Recognition of the flagellar export chaperone FliS by a helical minibinder

A surface that mixes hydrocarbon with charge poses a double problem: a partner must cover the nonpolar groups while leaving nearby charges either hydrated or suitably paired. The site considered here, on the flagellar export chaperone FliS from Syntrophobacteraceae, was of this kind, with aliphatic and aromatic side chains lying among acidic and basic ones on a mostly helical framework.

Target sequence: MTAYAVSACQEHDASTAEFLNLIVRCYDALIRDFQDAKQAHADGRENVLMDRVRHAQDILTELLIGLDYERGGEIAANLGRIYNYMLRELIALRAAKAQETLERMIRMAADLREAWVHVADAA

Starting sequence of the 73-residue binder: MAKETLEEARERLRRRLRERGFSSEKAERFIDGLEELVRKAQRLAGVGSEEEAVDAFVSLGQIILERYDASRQ

Here is the predicted structure of the unmutated complex.
């Protein structure tokens, strides 16, 4: 998946429900990457770990690019802070803390995903 | 200065959703979900006042409604 794939889909004539579901799918992919990275780290598969981390970074970058700071106000600022925090944690990821860090990232992403799902289901 | 409360912002959004044909049940779920997202985002970001939560709720609601309206053109 290229860095622009999610953004391009979000920009075209998608219904509100399609737009919100695309966001939920981005979160699904992000969580899957964190889970796969956790498993790869546990298995000693460093190449797989770094590949999943890199893919997660791409997803977070796309989510950041998609934020509308002019119109989104405080929600865009808060989501931006969260995505940037996750990016910084992935960039600084160390083997000794990988399990703990990835578990925390999964919990944060799942928490936000739950709220997005509720919004998407009602749209 | 007194600003719009979250209750007032919720009621205003409820009216706008009903005008667009949302059932009362769907409108309430949307409003509750939007507030949930705003509150979770504040908690995870580690910052946020009540005034900022109201601003976030209004801003996100407006973005989604505008997208909803545009998709019906």
């Amino acid at each position: 998946m290229t860095a622009y794939a999610v953004s391009a889909c979000q920009e075209h004539d998608a219904s509100t429900a399609e737009f919100l579901n695309l966001i939920v799918r981005c979160y699904d992919a992000l969580i899957r990457d964190f889970q796969d990275a956790k498993q790869a780290h546990a298995d000693g598969r460093e190449n797989v770990l770094m590949d999943r981390v890199r893919h997660a970074q791409d997803i977070l970058t796309e989510l950041l690019i998609g934020l509308d700071y002019e119109r989104g106000g405080e929600i865009a600022a808060n989501l931006g802070r969260i995505y940037n925090y996750m990016l910084r944690e992935l960039i600084a990821l160390r083997a000794a803390k990988a399990q703990e860090t990835l578990e925390r990232m999964i919990r944060m992403a799942a928490d936000l995903r739950e709220a997005w799902v509720h919004v998407a289901d009602a749209a | 200065m007194a600003k719009e409360t979250l209750e007032e912002a919720r009621e205003r959004l409820r009216r706008r959703l009903r005008e667009r044909g949302f059932s009362s049940e769907k409108a309430e779920r949307f409003i509750d979900g939007l507030e949930e997202l705003v509150r979770k985002a504040q908690r995870l970001a580690g910052v946020g006042s009540e005034e900022e939560a109201v601003d976030a709720f209004v801003s996100l609601g407006q973005i989604i409604l505008e997208r909803y309206d545009a998709s019906r053109q």

Helix 2 of the binder lay along the target's C-terminal stretch, from M108 to A123, and also reached target N78, R81 and I82. Helix 3 crossed target R71 to I75 and continued to S15, T16 and F19. In each round, a script chose mutations and applied them to the running best. No experiments were involved, and all structures and binding effects were computational predictions.

Round 1. The mutations were F30V and I63E. Binder F30, in helix 2, had covered target V119, A122 and A123, and I63, in helix 3, had rested on target R71. The variant was likely a much poorer binder than the starting design, which remained the running best. V30 reached only target A122 and E63 merely grazed target F19, although binder L34 and I64 gained contacts. Lost nonpolar coverage at either mutated position may have been responsible.

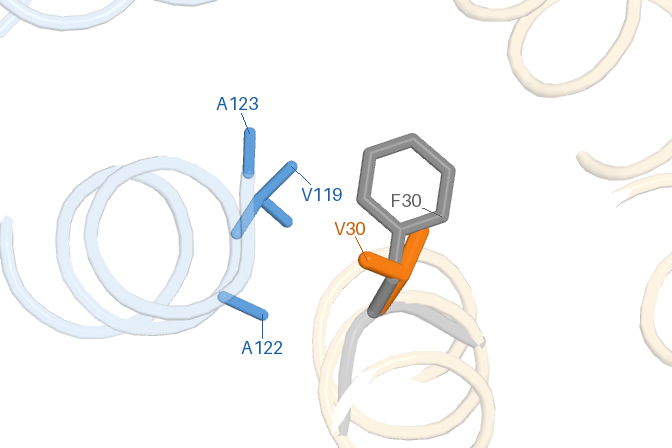
F30V beside target V119, A122 and A123, with the old side chain in gray, the new one in orange and target residues in blue. These views use one predicted model apiece and draw its polar contacts as dashes; only those that persist from model to model count as bonds in the text.

Round 2. E36D was paired with S59A. Binder E36, in helix 2, had touched target A115 and hydrogen-bonded to H118, close to the like charge of E114; binder S59, in helix 3, had lain against target G72. In predicted binding, the variant was impaired, and it was set aside. The contacts with target A115 and G72 survived, but the H118 bond vanished, as did the salt bridge from binder K40 to target D111. Aspartate was perhaps too short to reach the histidine, though S59A could also have contributed.

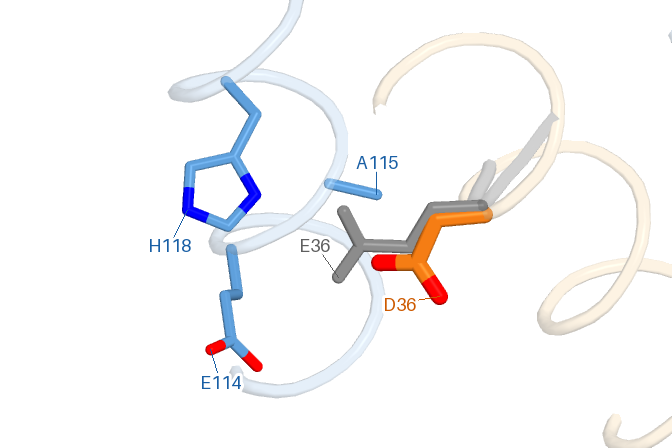
E36D with target E114, A115 and H118.

Round 3. L34I and E52K changed a helix 2 leucine that had only brushed target V119 and a helix 3 glutamate that had lain against target E74. The interface was predicted to bind better, and the variant became the running best. I34 settled onto V119, K52 kept the E74 contact, and binder K26 gained a hydrogen bond to the backbone of target A123, from which binder F30 withdrew. Relief of charge repulsion and closer nonpolar packing were both reasonable explanations.

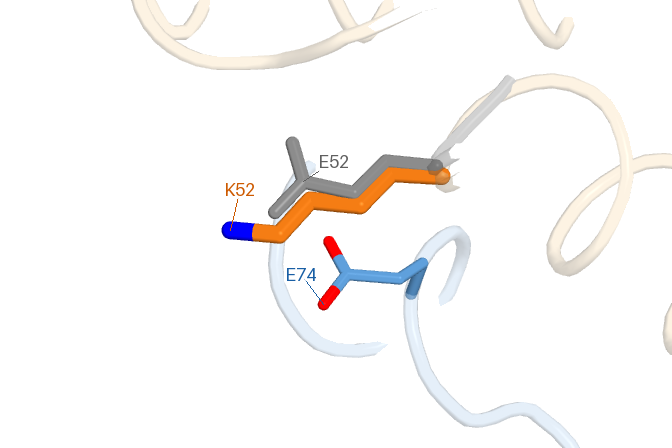
E52K with target E74.

Round 4. K52E and R67Q both fell in helix 3, where K52 had touched target E74 and R67 target F19. The modelled interface was plausibly less stable, and neither mutation was kept. E52 again placed like charges together, Q67 touched target T16 and F19, and binder K26 lost its hold on target A122 and A123. Renewed repulsion would agree with round 3, although neither round isolated position 52.

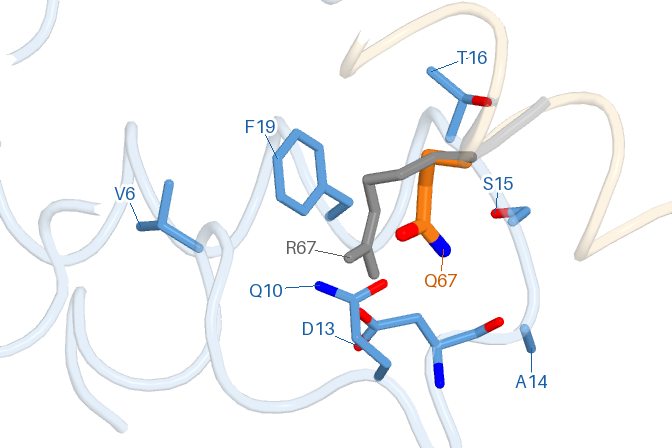
R67Q near target S15, T16 and F19.

Round 5. L37K, K40P and S59N were introduced together. In helix 2, L37 had contacted target A115 and W116, while K40 had formed salt bridges with target D111 and E114 and a hydrogen bond to the D111 backbone. Binder S59 had touched target G72. It seemed that the mutations left predicted affinity far lower, and they were discarded. The binder could not be placed reliably, so no new contacts could be assigned. A charge in a nonpolar site and a proline within a helix were both chemically suspect.

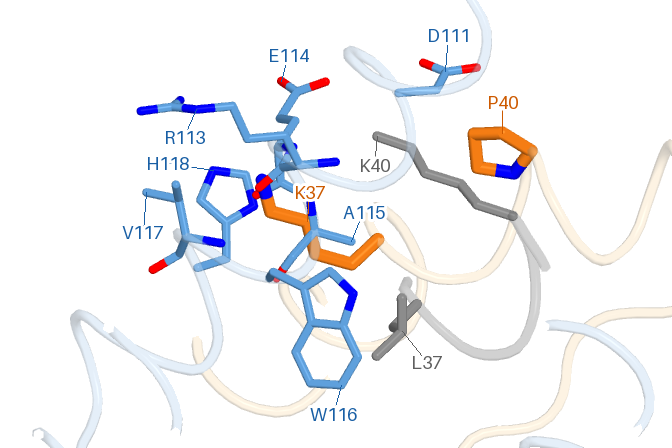
L37K and K40P, superimposed on the earlier design's pose, with target D111, E114, A115 and W116.

Round 6. L44V in helix 2 accompanied L60F in helix 3. L44 had lain on target I82, M108 and L112, and L60 on target I75. The prediction put the variant about on par with the running best, which was retained. V44 kept the same partners, and F60 added target W116. Elsewhere, binder E36 and I64 gained contacts while K26 and A45 lost some. Either both positions tolerated the change in size, or gains offset losses.

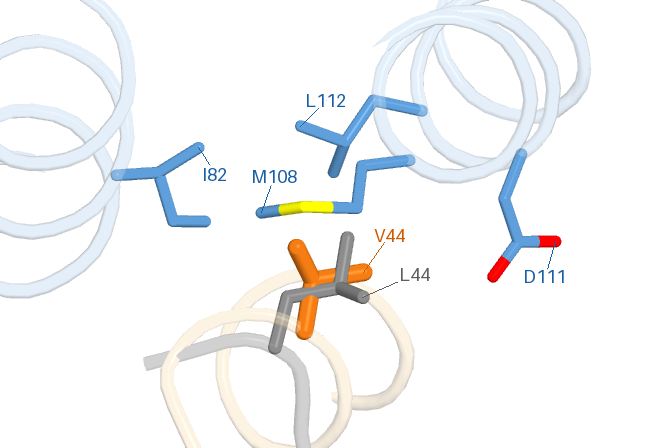
L44V with target I82, M108, D111 and L112.

Round 7. K40F and A45L replaced the lysine bridging target D111 and E114 and a helix 2 alanine that had sat against target N78, R81 and I82. Computed binding was severely impaired, and the running best stood. No dependable arrangement of the complex emerged. Phenylalanine could not have supplied the salt bridges, and leucine may have been too large for the space around alanine.

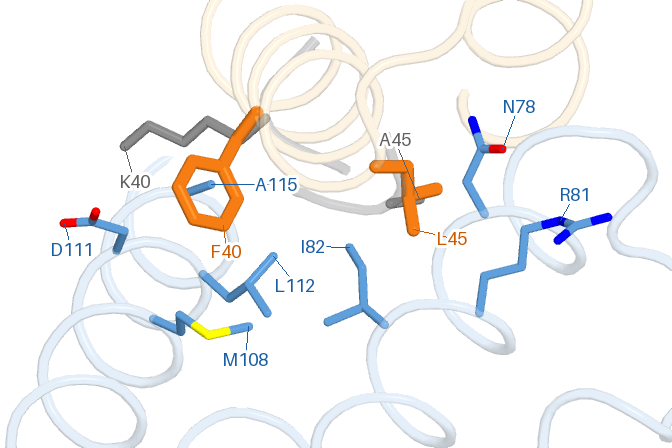
K40F and A45L with target N78, R81, I82 and D111.

Round 8. The mutations were L44A, V47L and E66D. Binder L44 had covered target I82, M108 and L112; V47, in the loop after helix 2, had touched target R81; and E66, in helix 3, had paired with target R71. The interface was predicted to bind much as before, and the variant was not adopted. L47 and D66 preserved their predecessors' interactions, whereas A44 reached only target I82. The contacts did not explain why this loss appeared to cost so little.

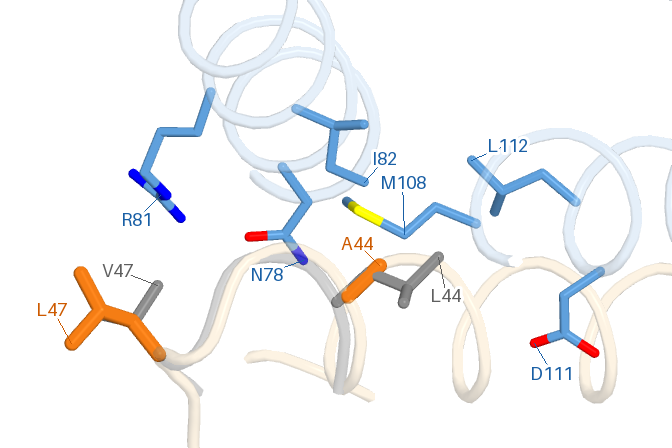
L44A and V47L with target R81, I82, M108 and L112.

Round 9. I34T and Q42R both lay in helix 2, where I34 had rested on target V119 and Q42 had scarcely reached target N78. The modelled interface was plausibly much less stable, and the pair was dropped. T34 and R42 made only marginal contact with those partners, and binder K26 disengaged from target A122 and A123. A smaller, more polar residue at 34 may have loosened this end of the helix, but an effect of Q42R could not be excluded.

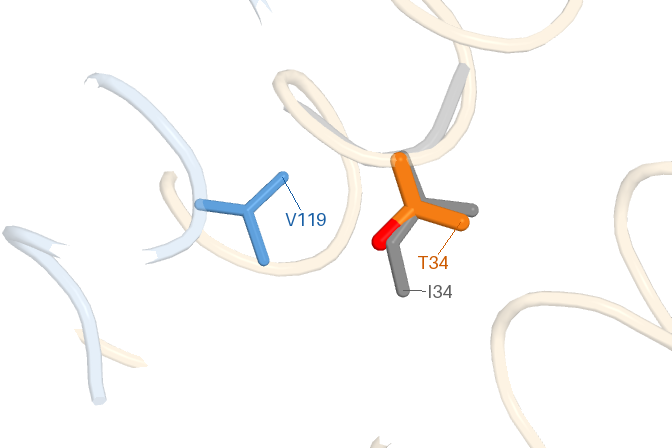
I34T with target V119.

Round 10. E36V, A45W and I64V were combined. Binder E36 had engaged target A115 and H118, A45 had adjoined target N78, R81 and I82, and I64, in helix 3, had skimmed target T16 and V119. Expected affinity appeared to be far lower, so the running best was unchanged. The calculation gave no trustworthy binding geometry. As in round 7, crowding at position 45 was a possible cause, here compounded by removal of the group that bonded to H118.

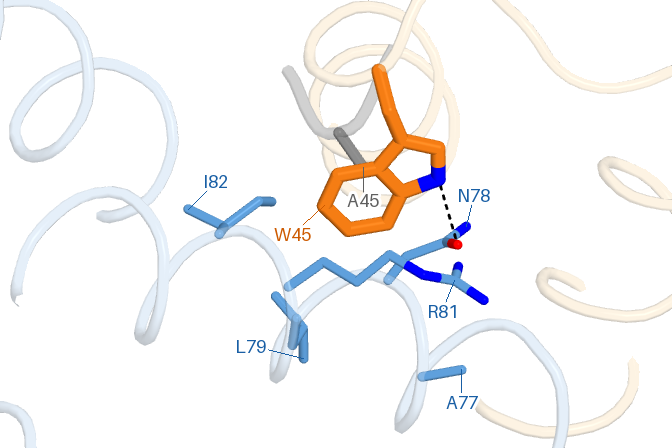
A45W with target N78, R81 and I82.

Round 11. L37F and R43N altered helix 2, where L37 had met target A115 and W116 and R43 made only slight contact with target D111. By prediction, the variant was likely on par with the running best, and it was not carried forward. F37 additionally reached target I75, L79 and L112, while N43 had no lasting partner. Binder K40 lost its bridge to target E114 and its bond to the D111 backbone. Broader packing may have been paid for in polar interactions.

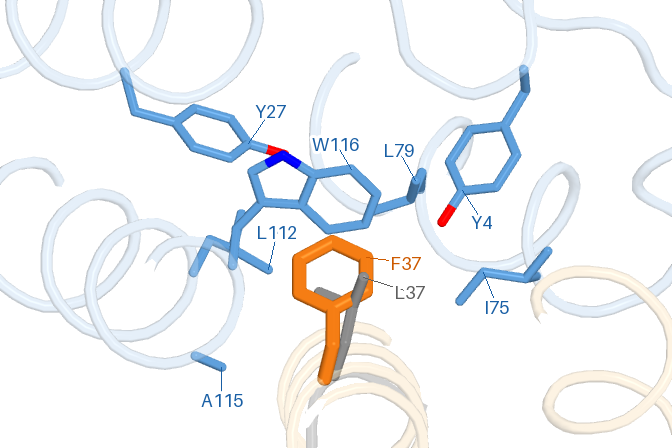
L37F with target I75, L79, L112, A115 and W116.

Round 12. K40P was joined by Y68H. Binder K40 had paired with target D111 and E114, and Y68, in helix 3, had hydrogen-bonded through its backbone to target T16. In predicted binding, the variant was greatly impaired, and it was rejected. H68 kept the backbone bond, but P40 made no persistent contact, and binder K26 and F30 lost packing near the target's C-terminus. Proline was the likelier cause, since it removed a charge and tends to distort helices, but it was not tested alone.

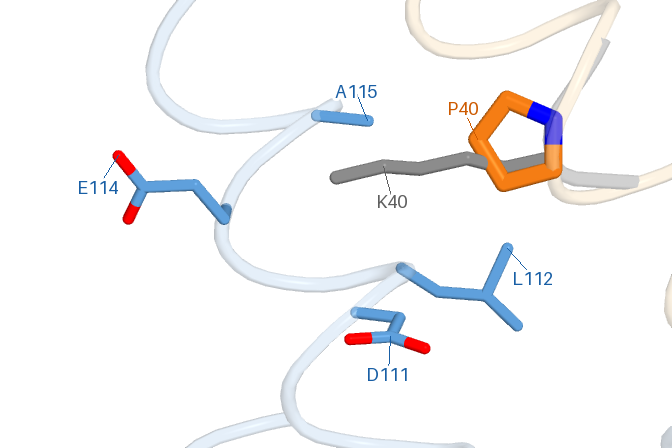
K40P with target D111, L112, E114 and A115.

Round 13. L37R and E66A replaced the leucine against target A115 and W116 and the glutamate paired with target R71. The interface was predicted to bind far worse, and the running best was kept. The binder's placement was too uncertain to interpret. Taken with rounds 5 and 11, the result suggested that position 37 accepted bulk more readily than positive charge, although removal of the R71 salt bridge may also have mattered.

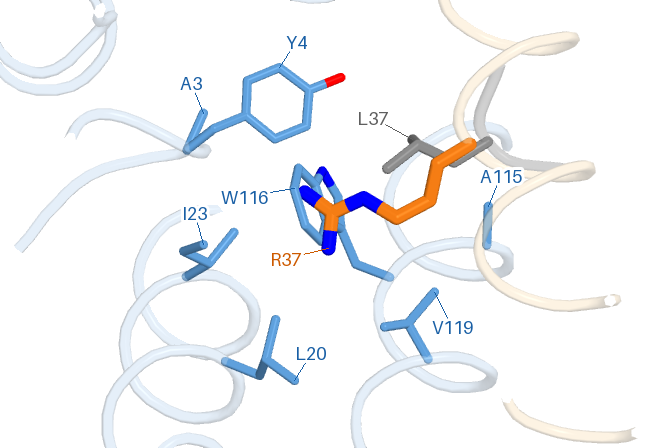
L37R, superimposed on the earlier design's pose, with target A115, W116 and V119.

Round 14. K26R and L44Y lay toward opposite ends of helix 2. K26 had touched target A122 and A123, bonding to the latter's backbone, and L44 had covered target I82, M108 and L112. The variant was computed to be a likely better binder and became the running best. R26 hydrogen-bonded to the backbones of both alanines. Y44 kept the leucine's partners and added packing and a hydrogen bond with target D111, while binder A45 lost target I82. Either new bond might have helped; tyrosine appeared suited to a nonpolar patch edged by a carboxylate.

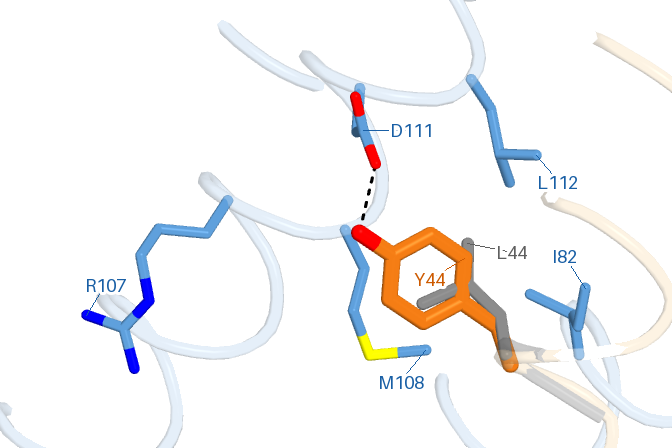
L44Y with target I82, M108, D111 and L112.

Round 15. K40R and S59D changed the lysine bridging target D111 and E114 and the serine against target G72. Predicted binding was impaired, and both mutations were left behind. R40 retained the E114 bridge and the D111 backbone bond but lost the D111 salt bridge. D59 stayed on G72 and gained a bond to the backbone of target E74. The missing ion pair, or an added negative charge near E74, may have outweighed that gain.

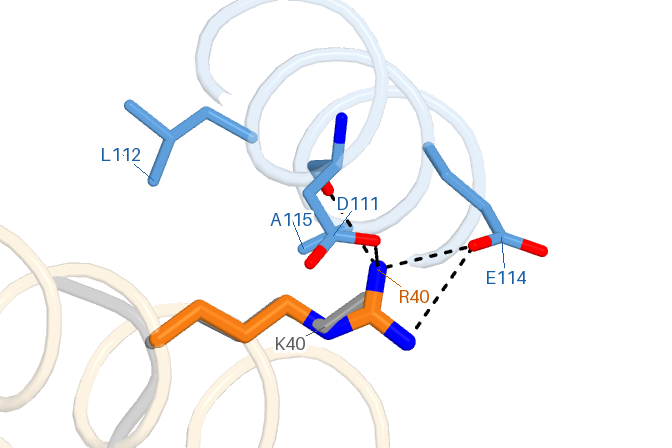
K40R with target D111, L112, E114 and A115.

Round 16. The mutations were F30L, Q62N and R67L. Binder F30 had covered target V119, A122 and A123, Q62 in helix 3 had lacked a regular partner, and R67 had touched target F19. The modelled interface was plausibly more stable, and the variant became the running best. L30 kept the contacts of phenylalanine, as valine had not, and N62 remained unengaged. L67 lay on target T16 and F19 and bonded through its backbone to T16, while binder I34 drew back from target V119. The closer fit at 67 offered an explanation, though its contribution was not isolated.

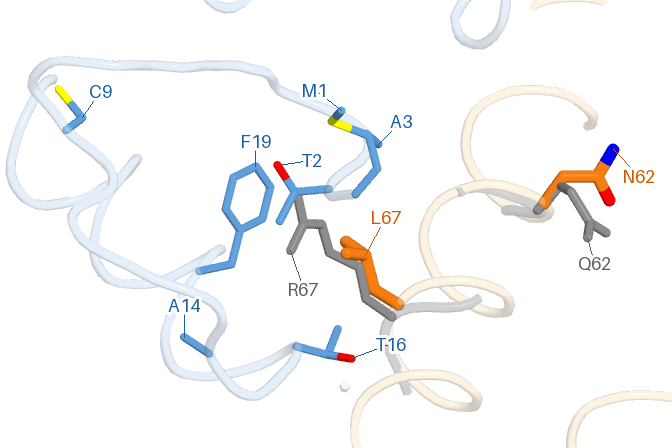
R67L and Q62N with target A14, T16 and F19.

The best design overall carried K26R, F30L, L34I, L44Y, E52K, Q62N and R67L. It was predicted to bind far better than the starting design, with a confidently modelled interface.

Final sequence: MAKETLEEARERLRRRLRERGFSSERAERLIDGIEELVRKAQRYAGVGSEEKAVDAFVSLGNIILELYDASRQ

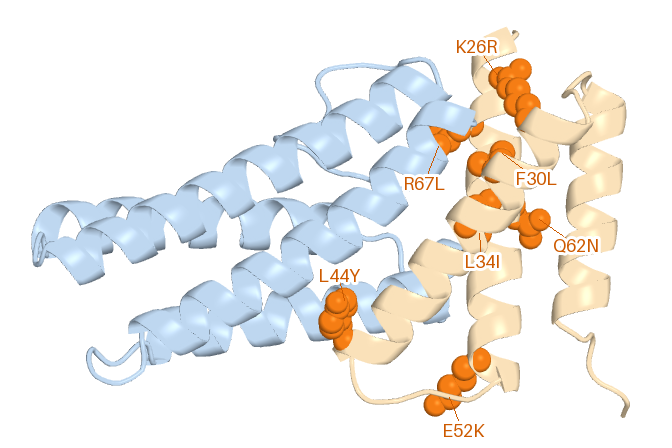
The final complex, with the target in pale blue, the binder in pale orange and side chains that differ from the start as orange spheres.

Because mutations always came in groups, the preferences of single positions remained inferences. On helix 2, the predictions favored nonpolar side chains of sufficient reach at 30, against target V119, A122 and A123, and at 37, against target A115 and W116. Around these, they favored polar anchors: arginine at 26 for the target's terminal backbone, glutamate at 36 for target H118, and lysine at 40 for target D111 and E114. Position 44 tolerated smaller residues, but tyrosine combined packing with a hydrogen bond. On helix 3, they favored lysine at 52 beside target E74, a nonpolar residue at 60 on target I75, an acid at 66 for target R71, and leucine at 67 on target T16 and F19. Predicted losses accompanied positive charge at 37, bulk at 45, valine at 30, threonine at 34, glutamate at 52 or 63, and every replacement tried for binder E36, K40 or S59.